The target is a helix-turn-helix transcriptional regulator from Corynebacterium: MNTLYSPGAIPVFELRHRVRLAREHASLSQGELAEASGLSRPGIAKIEQGSTKPRRTTLLLIALATGVDSYWLETGESPKTNAFRAPHPPDEHTS

The starting binder is a nanobody, numbered sequentially along its chain: QVQLVESGGGLVQAGGSLRLSCVVSGSVSSNVVLGWYRQAPGKQRELVAAITSGGTPLYVDSVKGRFTISKDNAKKTVYLQMNSLKPEDTADYFCNLFDPDGDDGDVWGQGTQVTVSS

Modelled complex:
Amino acid sequence: MNTLYSPGAIPVFELRHRVRLAREHASLSQGELAEASGLSRPGIAKIEQGSTKPRRTTLLLIALATGVDSYWLETGESPKTNAFRAPHPPDEHTS
Amino acid sequence: QVQLVESGGGLVQAGGSLRLSCVVSGSVSSNVVLGWYRQAPGKQRELVAAITSGGTPLYVDSVKGRFTISKDNAKKTVYLQMNSLKPEDTADYFCNLFDPDGDDGDVWGQGTQVTVSS
Repeated sequence: MNTLYSPGAIPVFELRHRVRLAREHASLSQGELAEASGLSRPGIAKIEQGSTKPRRTTLLLIALATGVDSYWLETGESPKTNAFRAPHPPDEHTS
Repeated sequence: QVQLVESGGGLVQAGGSLRLSCVVSGSVSSNVVLGWYRQAPGKQRELVAAITSGGTPLYVDSVKGRFTISKDNAKKTVYLQMNSLKPEDTADYFCNLFDPDGDDGDVWGQGTQVTVSS
């Protein structure tokens, strides 16, 4: 089977991109996120521009205000989950 | 400088209520967030609720609908009203103050123990 493919770099989401994604996921403006999280609007803007590195506590407020997972926001990684309530088929073990 | 003193913890039956208080002393900038954290034995300290300088409350999902954070600026006091308490709410509860735009300067209280018996 032929495929059309051009090799190239695969960009990685940085913290600034994840903060913007979290805000847009919640359908919030920067001003609305500032109100919801307790940061200033310029503070949000600086984080999204990458000119300020927020502390972990600040990221936790952003995560709560946007409803995203705080581990993902901080690290870019999916949180690990163990086998859940289903008695038998933990999906993690089939990969 | 800035000090936080918690009170109101204790032993309570499941389904009961407690009100935690945190008195803030000293000079506090106008842009701080006040919060309640808890730490159960063998677990990391976790946020429970926060209230922004503008009065917006934030809650973790496990306490929504049961806990209410509020503040009284005249008394320089932040409260956590805890209703419908469950054994899993058992922890040391800590008051916290910080500037979310700033570098550091988190202030912590000494903690107050809440024990919920089944």

The site spans target helix residues E35 to S37 and T57 to A65, along with target loop residues G38, L39, S40 and R55. On its hydrophobic side, the binder's V33 and F98 meet target L61, framework L47 meets target L60, and L58 covers target L64 and A65. The binder's T52 rests on target G38, while CDR3 supplies polar contacts with target S40, R55 and T58.

No experiment stands behind what follows: structures and outcomes alike are predictions. Each design alters the parent sequence, meaning the best one so far, and residues belong to the binder unless marked as the target's.

Binding to the target under L58F is predicted to be severely impaired. In the parent sequence, this CDR2 leucine lies against target L64 and A65; with phenylalanine, no reliable binding arrangement emerges. Both side chains are hydrophobic, so the likely problem is fitting a broad, rigid ring against the helix.

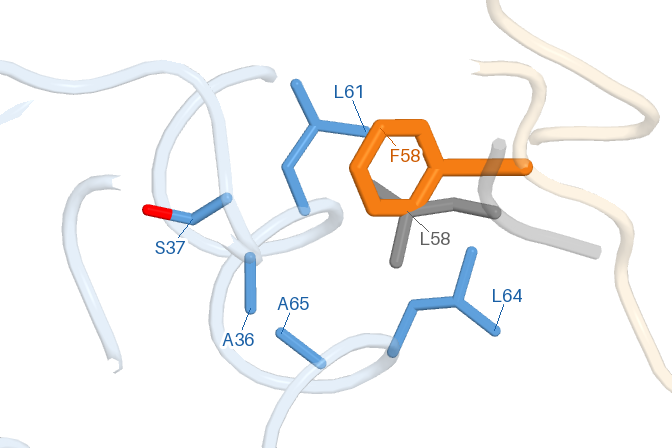
L58F is shown with the old side chain in gray, the new one in orange, and target residues including L61, L64 and A65 in blue. Dashes in these pictures mark polar contacts in a single prediction; the discussion ignores those that don't recur across predictions.

The modelled interaction between the target and the T52S variant suffers greatly. T52, in CDR2, sits against target G38, where the absence of a side chain allows a close approach. Serine keeps the hydroxyl but drops a methyl group, and the binder's placement becomes uncertain, suggesting that the methyl fills useful space.

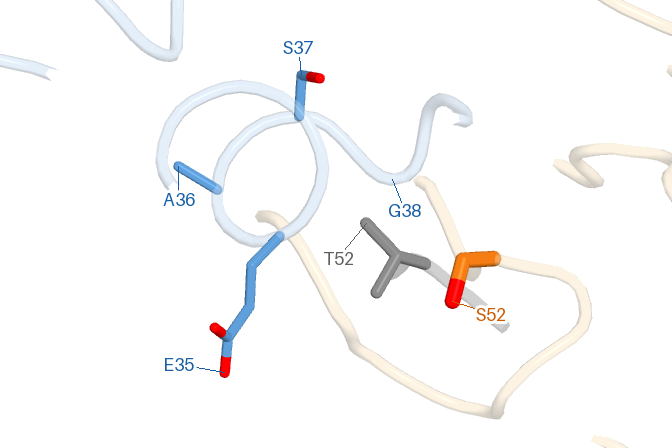
T52S is shown beside target E35, A36, S37 and G38.

Now, when it comes to T52K, predicted binding gets much worse. Again, no dependable complex replaces the fit against target G38. Lysine is long and charged, and taken with serine, it suggests that this spot needs something very near threonine's size and shape.

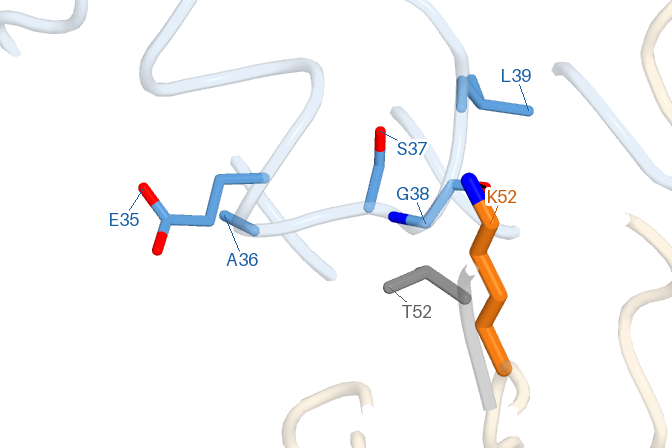
T52K is shown along the target stretch from E35 to L39.

The sequence containing T56V+G105P is predicted to bind the target more tightly. In CDR2, valine only grazes target E35 and A36, as threonine does. In CDR3, proline gives up glycine's faint contact with target R55. The contacts do not explain the gain; proline may stiffen the loop, but neither change can be credited alone. This design becomes the parent sequence.

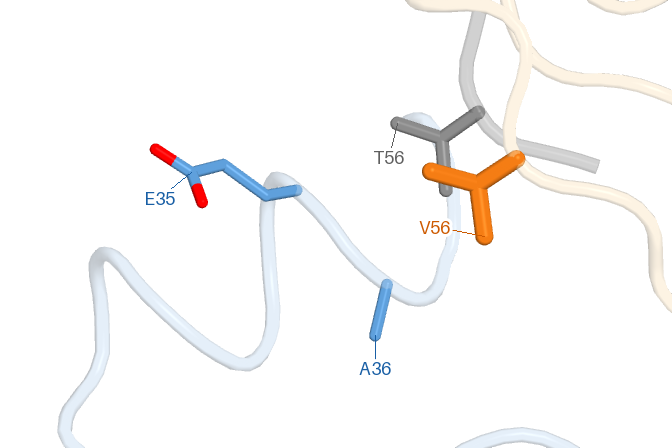
T56V is shown near target E35 and A36.

N31Y is likely a wash for predicted binding. This CDR1 position brushes target G38 and S40 as asparagine, and only G38 as tyrosine. Elsewhere, F98 gains packing with target R55 and T58, while P100 loses its hydrogen bond to target T58 and D101 loses some contact with target L39 and S40. These shifts may cancel out, and N31 stays.

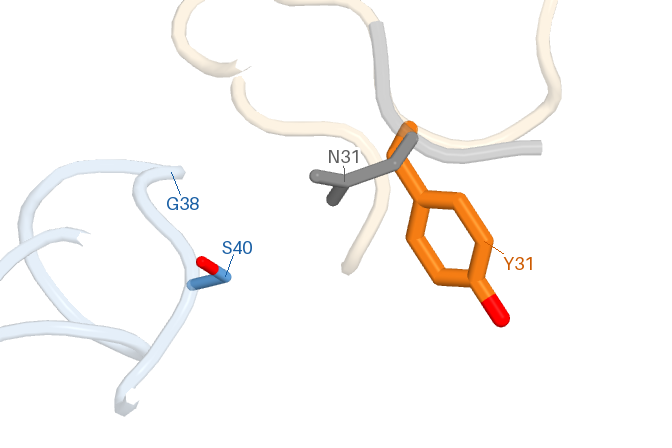
N31Y is shown near target G38 and S40.

Were the binder to take on L58A+D106I, the expected result would be weaker binding. Alanine still reaches target L61 but leaves target L64 and A65, and isoleucine in CDR3 replaces a salt bridge to target R55 with simple packing. The binder shifts, gaining a hydrogen bond from Y37 to target T57 but losing the one from P100 to target T58. Either change could be responsible, and neither is kept.

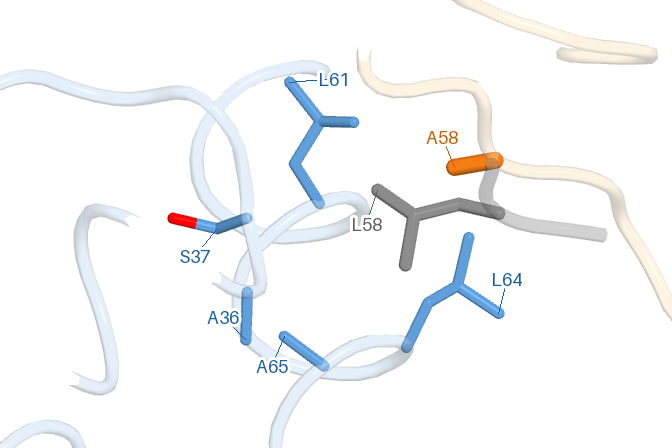
L58A is shown with target residues including L61, L64 and A65.

Predicted binding under V56T+D106N is preserved. Position 56 remains on the fringe of target E35 and A36, while N106 trades the salt bridge for hydrogen bonds to target R55 and T57. A neutral polar group can apparently stand in for the charge here, at least in this pairing. The parent sequence is unchanged.

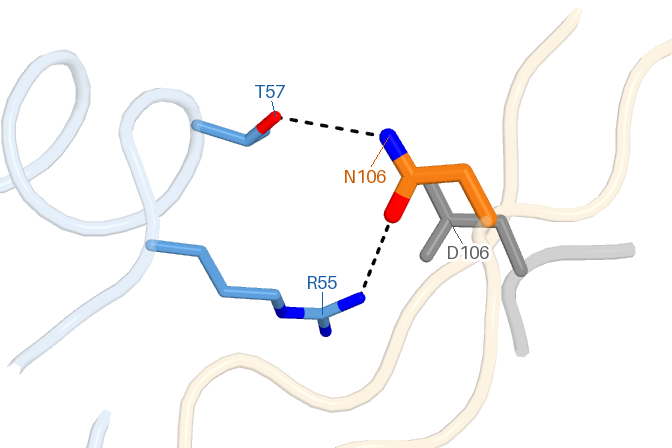
D106N is shown with target R55 and T57.

The computed interaction between the target and the D101H variant suffers badly. D101, in CDR3, nestles against target L39 and S40 and hydrogen-bonds to the serine's backbone and side chain. Histidine yields no trustworthy complex, perhaps because its ring cannot reproduce the geometry of a compact carboxylate.

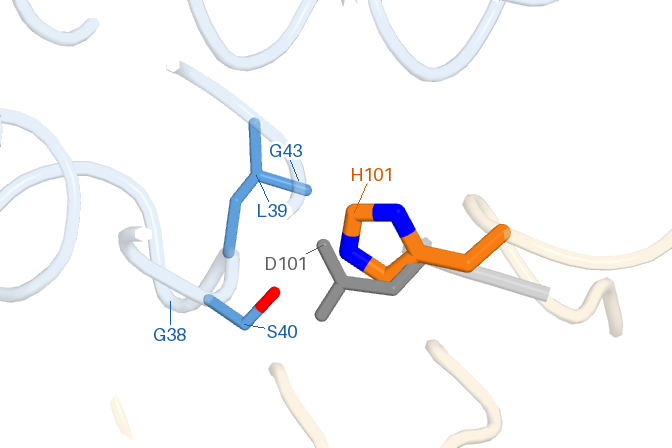
D101H is shown with target G38, L39, S40 and G43.

When it comes to D101N, predicted binding gets worse. Asparagine retains the contact with target L39 and the hydrogen bonds to target S40, but no longer packs against that serine. Its similar shape may explain why it costs less than histidine, while a neutral amide generally accepts hydrogen bonds more weakly than a carboxylate does.

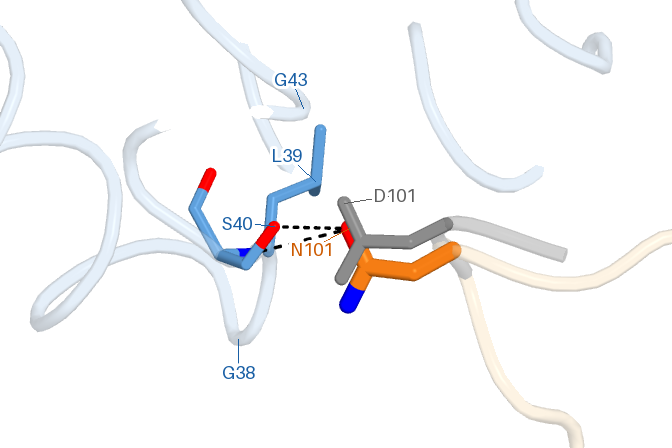
D101N is shown beside target G38, L39, S40 and G43.

The sequence containing P100L is expected to bind far more loosely. This CDR3 proline touches target L39 and T58, and its backbone hydrogen-bonds to the latter. With leucine, the binder cannot be placed with confidence. Proline restricts backbone rotation, so it may also hold neighboring D101 in position.

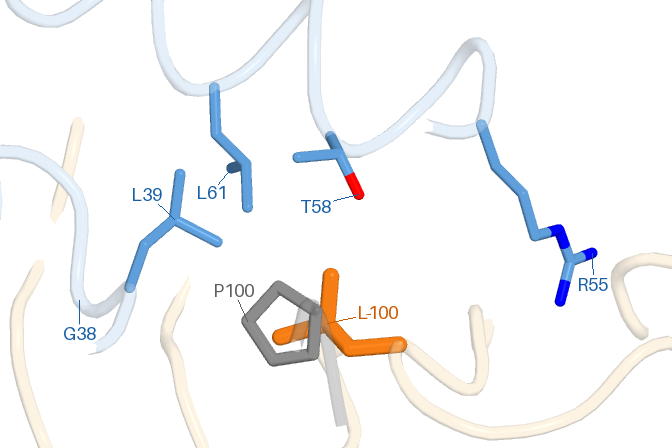
P100L is shown with target residues including L39, R55 and T58.

V56L+Y59Q, a pair of CDR2 changes, is a predicted setback. L56 moves from the edge of target E35 and A36 onto target L61, and Q59 loses tyrosine's light touch on target L64. The binder repositions, taking L58 off target L64 and A65, and V33 off target G38. The new hydrophobic contact seems a poor exchange for the established ones, and the pair is dropped.

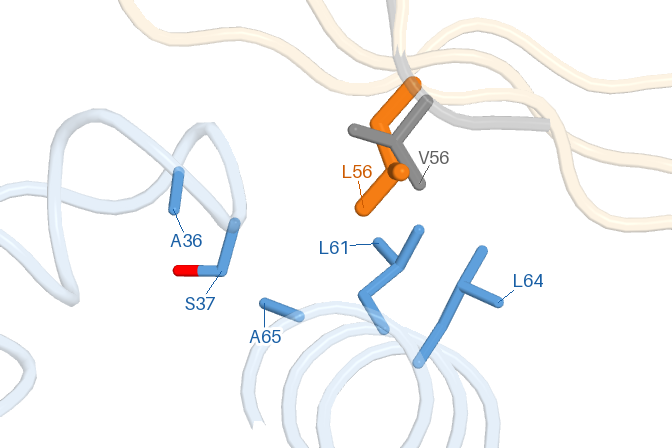
V56L is shown with the old binder laid onto the new pose, near target residues including A36, L61 and L64.

Were the binder to take on L58I, the predicted result would be a large loss of binding. Leucine in this parent spans target L61, L64 and A65, whereas isoleucine reaches only L64. Backbone hydrogen bonds from D99 to target R55 and from P100 to target T58 also vanish. The two side chains are isomers, which points to the position of the branch as the problem.

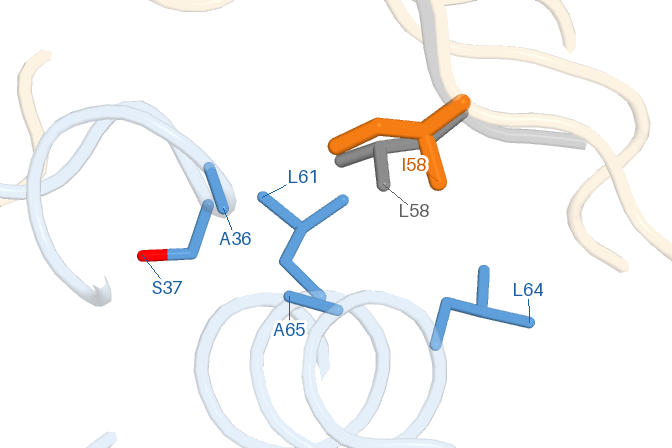
L58I is shown against target residues including L61, L64 and A65.

Binding under N31L is predicted to be essentially preserved. Leucine skims target G38 and loses asparagine's marginal contact with target S40. Since tyrosine is also tolerated, position 31 probably lies too far out to matter much. The parent sequence keeps N31.

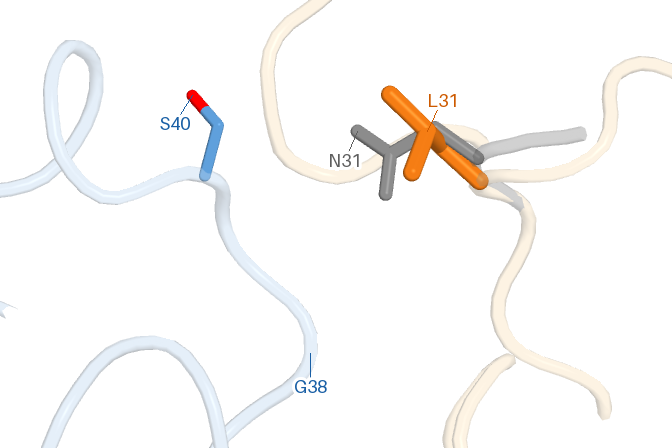
N31L is shown near target G38 and S40.

The modelled interaction between the target and the D101Y variant suffers heavily. In place of aspartate's close fit to target L39 and S40, there is no convincing bound structure. Like histidine, tyrosine can form hydrogen bonds, but its ring is probably too bulky for this loop.

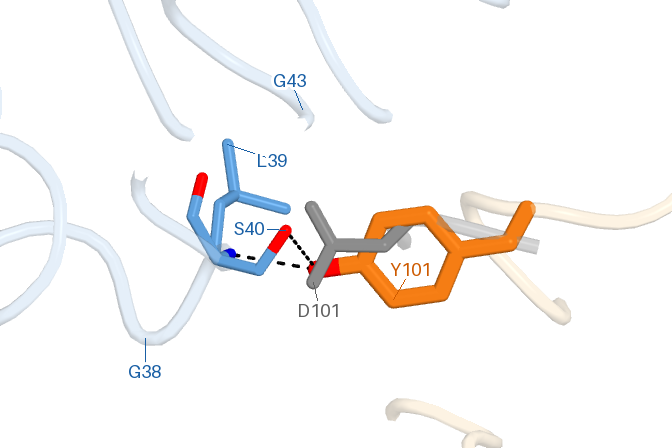
D101Y is shown with target G38, L39, S40 and G43.

Now, with V56N, predicted binding gets better. Where valine hardly reaches target E35 and A36, asparagine forms a hydrogen bond to the backbone of target A36. Carbonyls near the end of a helix often lack a partner, and the amide plausibly supplies one. V56N joins the parent sequence.

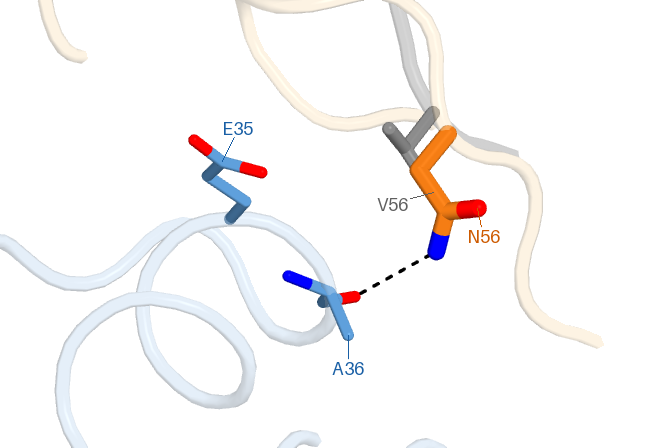
V56N is shown beside target E35 and A36.

The sequence containing G102T is predicted to bind more tightly. This CDR3 glycine just grazes target R55, and threonine makes no lasting target contact at all. Around it, however, D103 gains packing and a salt bridge with target R55, and F98 settles against the same arginine, while D99 loses its backbone hydrogen bond there. Replacing a flexible glycine may favor a loop shape that presents these neighbors better. G102T is carried forward.

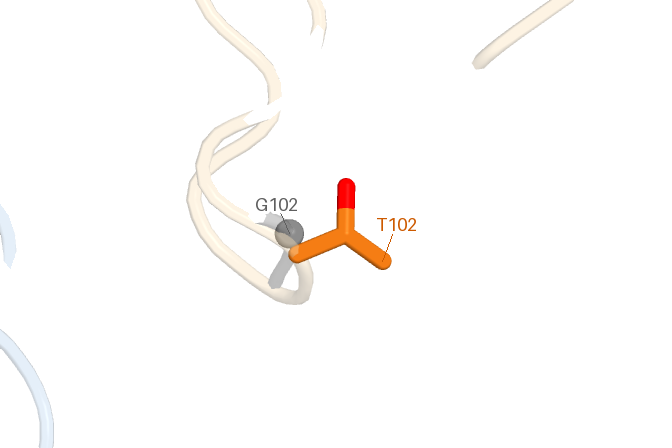
G102T is shown with no target residue close enough to be drawn.

L58I, made on this updated parent sequence, is a large predicted setback. Isoleucine keeps target L64 and picks up target L60 and L61, but leaves target A65. Meanwhile, L47 comes off target L60, and D101 loses its packing against target L39 and S40. As before, the altered branching appears to disturb distant parts of the interface.

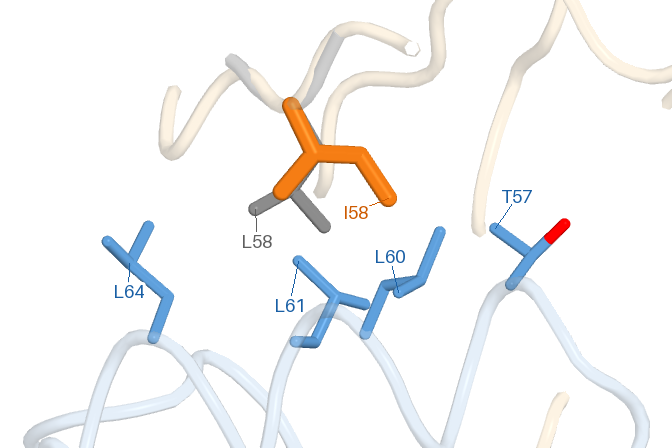
L58I is shown with the old binder laid onto the new pose, beside target T57, L60, L61 and L64.

Were the binder to take on N56V+F98L, the expected result would be weaker binding. Valine forfeits the hydrogen bond to target A36. In CDR3, phenylalanine spans target R55, T57 and L61, but leucine retains only T57. Although L47 and V60 gain contact with target L64, D101 loses its contact with target L39 and its bond to the backbone of target S40. Because N56V undoes an earlier gain, the cost of F98L alone is unknown. Neither change is kept.

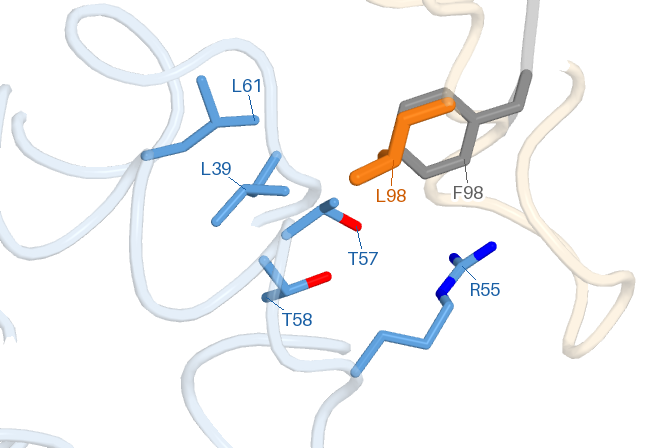
F98L is shown with target residues including R55, T57 and L61.

The best design overall carries T56N+G102T+G105P and is predicted to bind far better than the starting binder: QVQLVESGGGLVQAGGSLRLSCVVSGSVSSNVVLGWYRQAPGKQRELVAAITSGGNPLYVDSVKGRFTISKDNAKKTVYLQMNSLKPEDTADYFCNLFDPDTDDPDVWGQGTQVTVSS

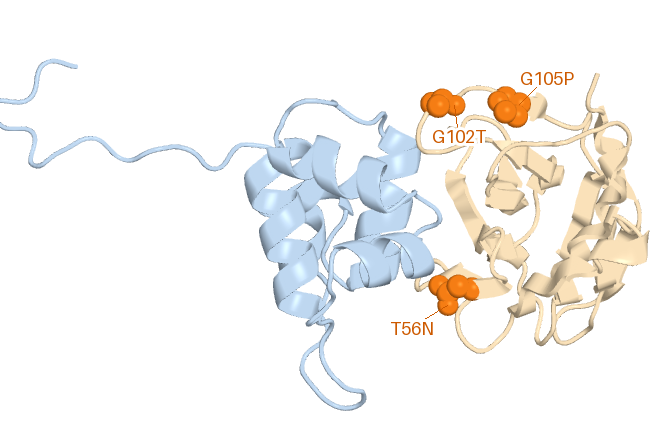
The final complex is shown with the target in pale blue, the binder in pale orange, and the side chains that differ from the start as orange spheres.

For this target, the predictions favor a closely fitted core: leucine at 58 against target L64 and A65, threonine at 52 against target G38, proline at 100 against target L39, and aspartate at 101 hydrogen-bonding to target S40. V33, L47 and F98 cover target L60 and L61, though their individual contributions are not isolated. Around that core, they favor polar partners, with asparagine at 56 for the backbone of target A36 and aspartates at 103 and 106 for target R55; asparagine may also serve at 106.

They also favor a CDR3 with threonine at 102 and possibly proline at 105 in place of glycine, probably to shape the loop, while position 31 appears permissive. The changes they disfavor most are a smaller or a long, charged side chain at 52, a ring or altered branching at 58, leucine in place of proline at 100, and an aromatic residue at 101.